The target is a PRELI/MSF1 domain-containing protein from Tetrapoda.

Target sequence: MGVVLDVKNVYRYPFQEVVNSYLNKFSILNVPNVYLEEESWLDMKTRVMTLKSRCLTWAQYASLNEESVYRECKDNPNWTEFIQRGTISITGAGILNCVLETFAYTFLKQGVKKSISIMETILQERYGCPFS

Starting nanobody, numbered sequentially along the chain: QVQLVESGGGLVQAGGSLRLSCAASGSISSMNIMGWYRQAPGKQRELVAAINTEGITKYADSVKGRFTISRDNAKNTVYLQMNSLKPGDTAVYYCNLLDFIGYELLAYWGQGTQVTVSS

The predicted pose of the binder on its target:
Amino acid sequence: MGVVLDVKNVYRYPFQEVVNSYLNKFSILNVPNVYLEEESWLDMKTRVMTLKSRCLTWAQYASLNEESVYRECKDNPNWTEFIQRGTISITGAGILNCVLETFAYTFLKQGVKKSISIMETILQERYGCPFS
Amino acid sequence: QVQLVESGGGLVQAGGSLRLSCAASGSISSMNIMGWYRQAPGKQRELVAAINTEGITKYADSVKGRFTISRDNAKNTVYLQMNSLKPGDTAVYYCNLLDFIGYELLAYWGQGTQVTVSS
């Protein structure tokens, strides 16, 4: 049994600016001894970036996976849609599994809110005020 | 190093009430889960209730409506109000702390406090 968090956010910046800022976000969020496996696909012609990542640090206790899409908004080329699905399944903690899964949703939600805030900060610093 | 100190156990007649307390001392992160588990003789330890720092709770089905978990974040103390006690609630009750420090999860257990419900 696992926990799923679905997130949607719109960055009011063009696709290229959001993609450029994505890698900068990692340098700010540098967390030592956390190991991630990530695959990414970027199509500049269709202006879609897809990401799949898996956390390897706690693999014996938990499966943590994220799938994300950044895409130019259909109605506004100056805006970029972000859609993410994160999943956690806890299998190696014995009698604590159910409690950990129950609260994993809260921790995922807090982490995503922080990540979006950092990305918006990077975008404003690099590119100025967001498009209306 | 974290220590958990439980109190409030004892002997009570069926239908009565008890309030358990567990204080956590030492360095604890702002992201943690406190809870209560119980173990009756010959049975496996089972969840009773858990609560996070935001006040989100989880209860075992067998205690819903009768038990209430709460916490005082400033004191790092968790409470279990046990009402309408039944002989089947007789067990050793253990306090648990799950502390999230960076990317590590640390689990701490109290020594247990006996709750005995007489019919």

Every structure and every effect on binding described here is predicted by computation, not measured.

## Positions 50 and 103

What happens when the nanobody's Ala50 changes to Val in CDR2 and Tyr103 to Gln in CDR3? Predicted binding stays about the same, so the starting design remains the template, the best design so far. Val50 meets the target's Val99 and Phe103, just as alanine did. Gln103 only grazes the target, losing tyrosine's packing on target Asn33, Val34 and Trp58. A backbone hydrogen bond to that tryptophan now comes from the nanobody's Gly102 instead, which may compensate.

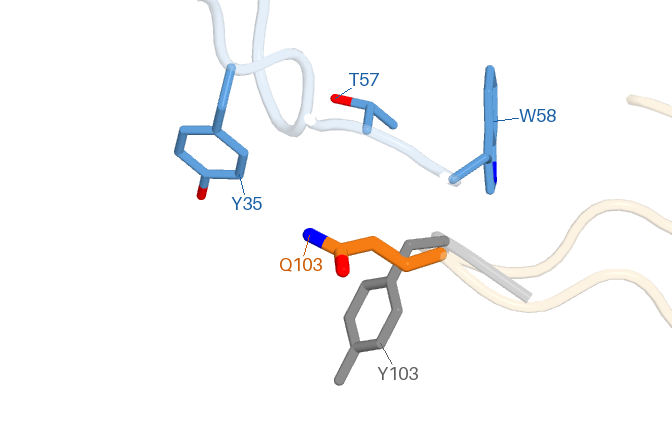
Tyr103 to Gln near target Tyr35, Thr57 and Trp58, with the old side chain in gray, the new one in orange and target residues in blue. These views use one predicted model apiece and draw its polar contacts as dashes; the text counts only contacts that most of the models share.

## Positions 98 and 103

How does CDR3 take Leu98 to Ile with Tyr103 to Trp? The modelled interaction is essentially unchanged, and the template stays. Ile98 keeps leucine's contacts with target Leu96 and Leu100. Trp103 retains the backbone hydrogen bond to target Trp58 and lies against the target's Val34, Thr57, Trp58 and Leu64. Both mutations preserve the side chain's general character, which may explain the tie.

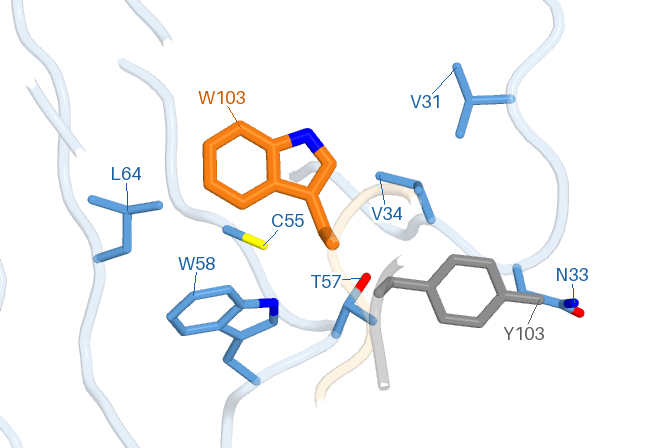
Tyr103 to Trp among target Val34, Thr57, Trp58 and Leu64.

## Positions 58 and 100

What about Lys58 to His in CDR2 and Phe100 to Met in CDR3? The pair is predicted to diminish binding and is dropped. In the template, Lys58 lies against target Cys98 and Thr102, and Phe100 against target Leu100. Histidine lacks lysine's long, flexible chain and methionine has no ring, but the variant cannot be placed reliably enough to show which matters.

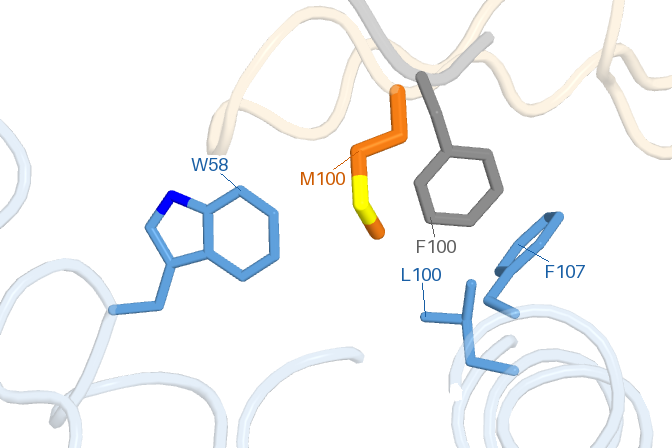
Phe100 to Met, overlaid on the template's pose near target Trp58, Leu100 and Phe107.

## Positions 33 and 52

What follows from Ile33 to Gln in CDR1 and Asn52 to Glu in CDR2? The modelled interaction gets weaker, so neither is kept. Both original residues touch the target's Phe103, and Ile33 also meets target Val99. The new pose is uncertain, but an amide and a negative charge are plausibly poor partners for this oily patch of helix.

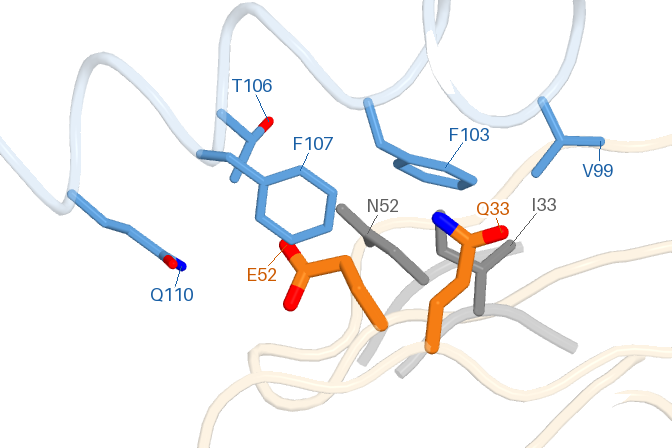
Ile33 to Gln and Asn52 to Glu near target Val99, Phe103 and Thr106.

## Positions 58 and 98

Where do Lys58 to Gln and Leu98 to Phe take the nanobody? They are predicted to destabilize the complex, and the template stands. No dependable pose emerges. Glutamine may cover target Cys98 and Thr102 less well than lysine, or a rigid ring may fit poorly where leucine met target Leu96 and Leu100.

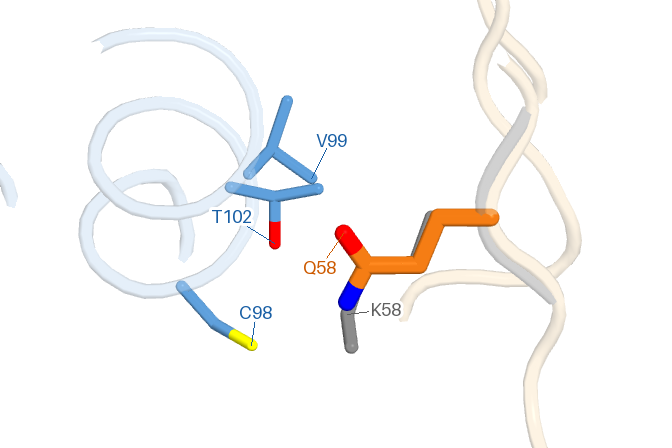
Lys58 to Gln, overlaid on the template's pose near target Cys98, Val99 and Thr102.

## Positions 54 and 98

What if Glu54 changes to Leu in CDR2 while Leu98 changes to Glu? Predicted binding falls, and the variant is set aside. Leu54 cannot make glutamate's side-chain hydrogen bond to target Gln110, and Glu98 puts a charge where leucine touched target Leu96 and Leu100. Either could be costly, though the new contacts are unresolved.

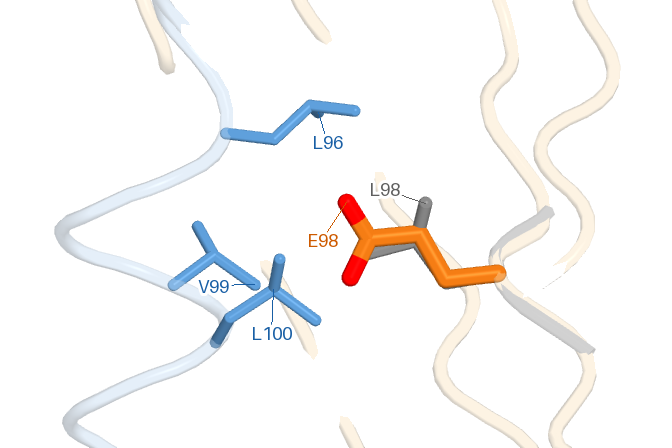
Leu98 to Glu, overlaid on the template's pose near target Leu96, Val99 and Leu100.

## Positions 103 and 104

How does CDR3 respond to Tyr103 to Leu and Glu104 to Ser? The modelled interaction holds roughly level, and the template is retained. Leu103 leaves tyrosine's site for target Leu36 and Glu66. Ser104 settles against target Val34, whereas glutamate only brushed target Trp58. The loop seems able to trade one set of contacts for another.

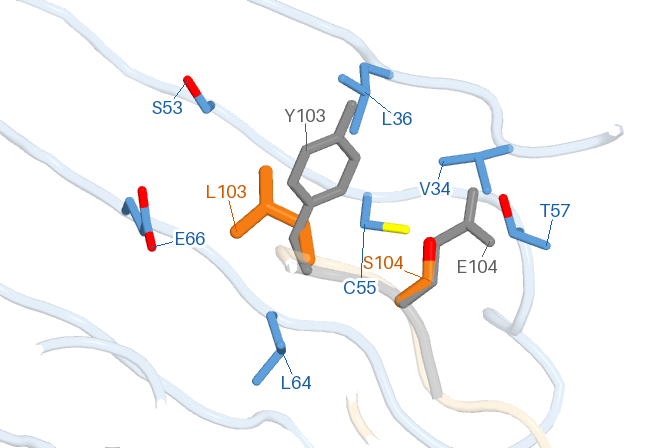
Tyr103 to Leu and Glu104 to Ser near target Val34, Leu36 and Glu66.

## Positions 33 and 50

What is the effect of Ile33 to Ala with Ala50 to Thr? This variant is predicted to destabilize the complex and goes no further. Both positions face target Val99 and Phe103 in the template. Alanine removes much of the nonpolar surface offered to them, and threonine adds a hydroxyl. With the pose in doubt, these remain only possible causes.

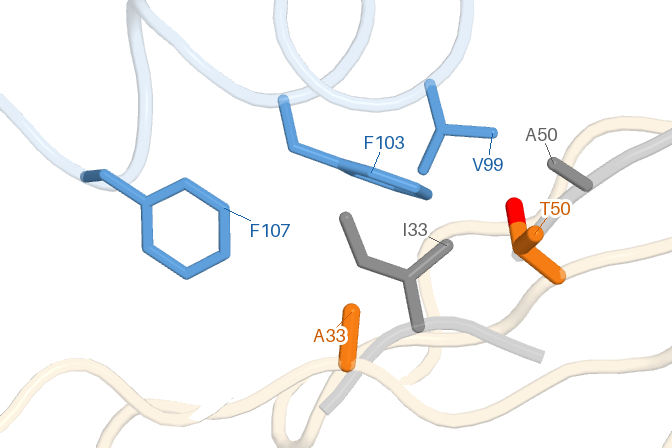
Ile33 to Ala and Ala50 to Thr near target Val99, Phe103 and Phe107.

## Positions 100 and 103

What do Phe100 to Leu and Tyr103 to Thr do to CDR3? Predicted binding hardly moves, and the template stays. The rings that touched target Leu100 and the patch around target Trp58 are both gone, so neither seems essential here. However, the variant's placement is unreliable, and contacts cannot explain the tie.

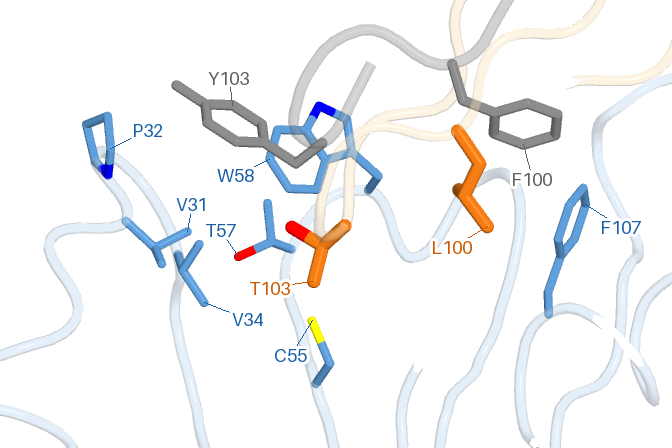
Phe100 to Leu and Tyr103 to Thr near target Val34, Trp58 and Phe107.

## Positions 33 and 100

And if Phe100 to Leu comes with Ile33 to Trp? The modelled interaction gets weaker, and both are discarded. Leu100 was tolerated in the previous variant, so suspicion falls on Trp33, which may be too bulky for isoleucine's place against target Val99 and Phe103. The pose is too uncertain to confirm this.

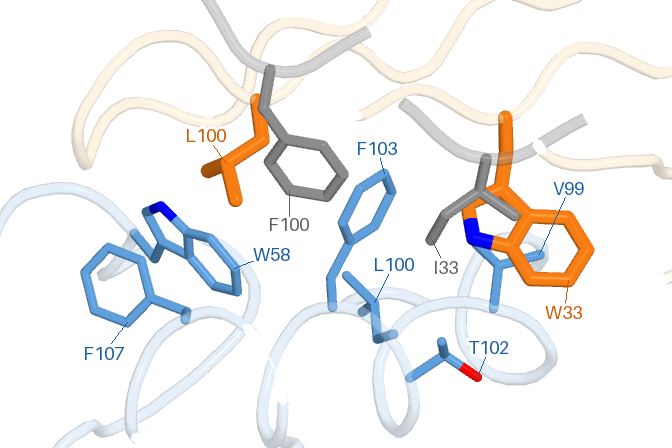
Ile33 to Trp and Phe100 to Leu near target Val99, Leu100 and Phe103.

## Positions 102 and 107

What comes of Gly102 to Phe and Ala107 to Asp, both in CDR3? Together they are predicted to boost binding, and this variant becomes the template. Glycine had no lasting contact, whereas Phe102 reaches target Leu29, Lys114 and Ile118. Asp107 rests on target Leu96, which alanine only skimmed. In CDR1, Met31 gains target Gln110 and Gly111, while the nanobody's Lys58 and Leu98 lose some packing. Covering fresh nonpolar surface with a ring is an appealing explanation, but neither mutation is tested alone.

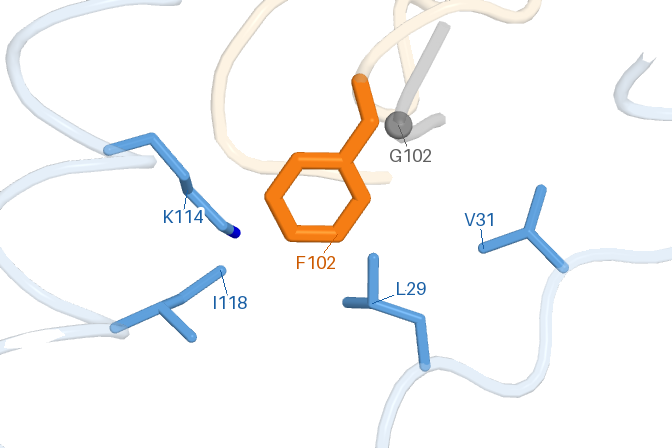
Gly102 to Phe near target Leu29, Lys114 and Ile118.

## Positions 56 and 105

How do Ile56 to Met in CDR2 and Leu105 to Met in CDR3 compare? The modelled interaction is about as strong as the template's, so neither is adopted. Met56 keeps target Phe103 and adds target Thr102. Met105 keeps target Trp58 and Tyr61 and adds target Leu100. Meanwhile the nanobody's Phe102 loses target Ile118, perhaps offsetting those gains.

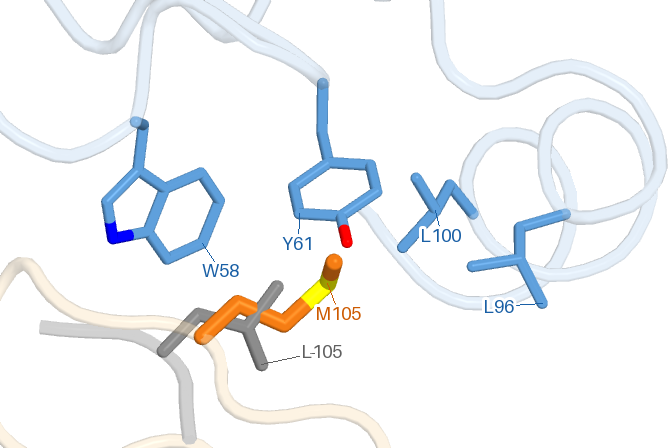
Leu105 to Met near target Trp58, Tyr61 and Leu100.

## Positions 33 and 98

What happens with Ile33 to Ser and Leu98 to Arg? They are predicted to diminish binding sharply and are dropped. The original side chains cover the target's Leu96, Val99 and Phe103. Although no trustworthy pose is available, a small hydroxyl-bearing residue and a long charged one probably both suit that hydrophobic face poorly.

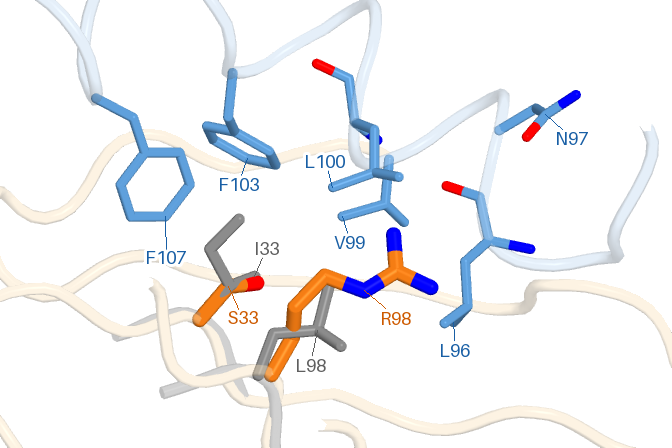
Ile33 to Ser and Leu98 to Arg, overlaid on the template's pose near target Leu96, Val99 and Phe103.

## Positions 33 and 104

How does the nanobody fare with Ile33 to Val and Glu104 to Leu? This pair is predicted to stabilize the complex, giving a new template. Val33 remains branched and nonpolar and still meets target Val99 and Phe103. Glu104 lay against target Thr57, while Leu104 only brushes that area. The nanobody's Lys58 and Leu98 regain target Cys98 and Leu100, respectively. Better seating or the removal of a charge may help, but the mutated residues' own contacts do not explain the gain.

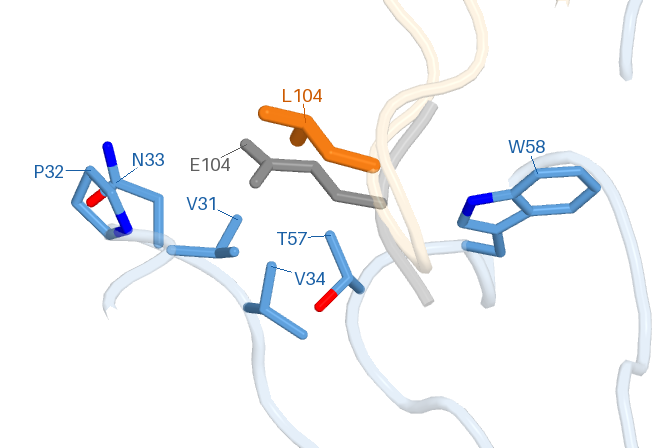
Glu104 to Leu near target Val34, Thr57 and Trp58.

## Positions 32 and 100

What about Asn32 to Ile in CDR1 with Phe100 to Tyr? The modelled interaction gets much stronger, and both pass into the template. Asn32 had no stable partner, but Ile32 lies against target Thr106, Phe107 and Gln110. Phe100 touched target Trp58, Leu100 and Phe107, while Tyr100 keeps the last of these and reaches target Leu64, Ile88 and Leu108.

The pose shifts too. The nanobody's Val33 gains target Phe107, its Asn52 forms a hydrogen bond to target Thr106, and its Glu54 loses the one to target Gln110. Broader hydrophobic packing probably contributes, though the credit cannot be divided between the mutations.

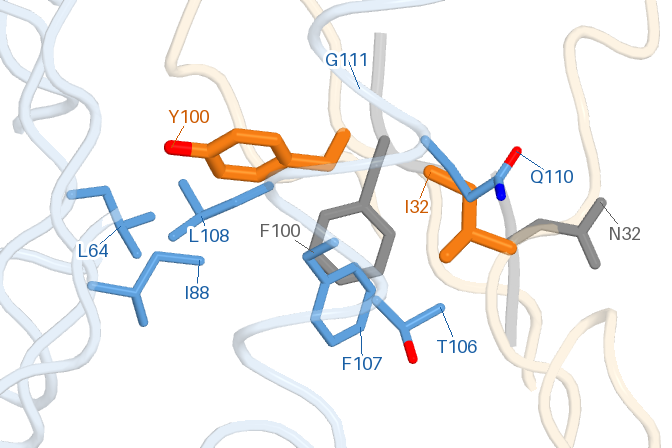
Asn32 to Ile and Phe100 to Tyr near target Leu64, Ile88, Thr106 and Phe107.

## Positions 29 and 103

What results from Ser29 to Ala in CDR1 and Tyr103 to Glu? The combination is predicted to destabilize the complex and is not kept. Ser29 only grazed target Lys114, and alanine makes no lasting contact. In the shifted pose, Tyr103 lies across the target's strands, hydrogen bonding to Glu38 and, through a backbone bond, to Glu66. Glu103 keeps the backbone bond and gains one to target Ser53, but brings its negative charge close to both target glutamates. Repulsion is the likely cost.

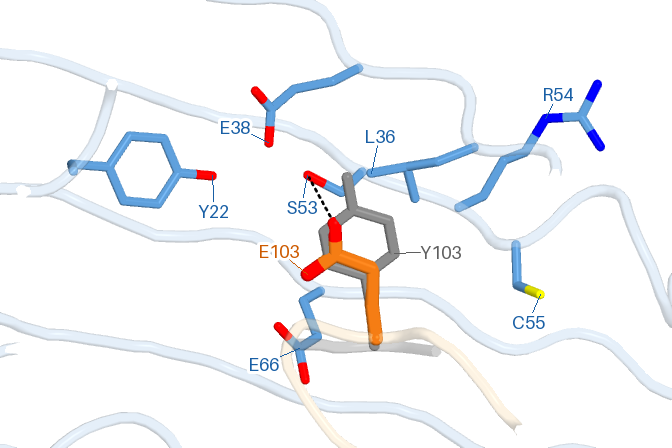
Tyr103 to Glu near target Glu38, Ser53 and Glu66.

## Positions 103 and 104 together

How do Tyr103 to Thr and Leu104 to Val play out? Predicted binding is about level, leaving the template in place. Thr103 loses the hydrogen bond to target Glu38 but makes one to target Glu66, without adding a charge. Val104 keeps target Leu36, exchanging target Phe26 and Cys55 for Tyr35. The nanobody's Tyr100 gains a hydrogen bond to target Glu66, while its Phe102 loses a backbone bond to target Ser115. These trades appear to balance.

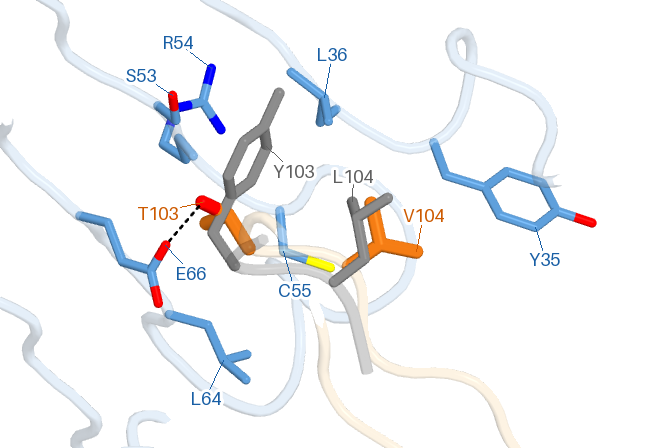
Tyr103 to Thr and Leu104 to Val near target Leu36, Cys55 and Glu66.

## What the predictions favor

The best design carries Asn32 to Ile, Ile33 to Val, Phe100 to Tyr, Gly102 to Phe, Glu104 to Leu and Ala107 to Asp. It is predicted to bind far more strongly than the start, with a confidently modelled interface.

Its sequence is: QVQLVESGGGLVQAGGSLRLSCAASGSISSMIVMGWYRQAPGKQRELVAAINTEGITKYADSVKGRFTISRDNAKNTVYLQMNSLKPGDTAVYYCNLLDYIFYLLLDYWGQGTQVTVSS

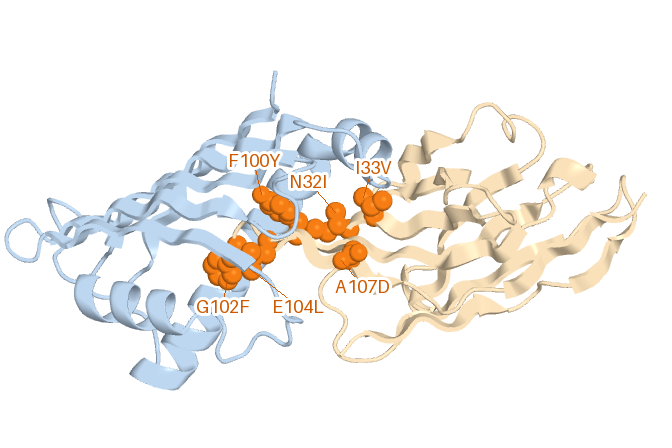
The whole final complex, with the target in pale blue, the nanobody in pale orange and the side chains that differ from the start as orange spheres.

The predictions favor nonpolar coverage of the target's helical face around Leu96, Val99, Phe103 and Phe107. Medium-sized aliphatic side chains suit the nanobody here: Ile at 32, Val or Ile at 33, and Leu or Ile at 98. Its framework residues Tyr37, Leu47 and Trp109 extend that coverage, and its Asn52 adds a hydrogen bond to target Thr106. Lys58 is worth keeping, since both variants replacing it are predicted to bind more weakly.

In CDR3, the favored design uses large hydrophobic side chains. Tyr100 reaches target Leu64, Ile88, Phe107 and Leu108, Phe102 sits among target Tyr22, Leu29, Ile118 and Met119, and Leu104 meets target Phe26 and Leu36. Nanobody position 103 accepts varied neutral residues, with Tyr or Thr able to hydrogen bond to the target's glutamates.

Because the mutations come in pairs, the warnings are inferences. The predictions argue against polar, tiny or very bulky residues at nanobody position 33, a charge or a ring at 98, and a negative charge at 103 beside the target's Glu38 and Glu66.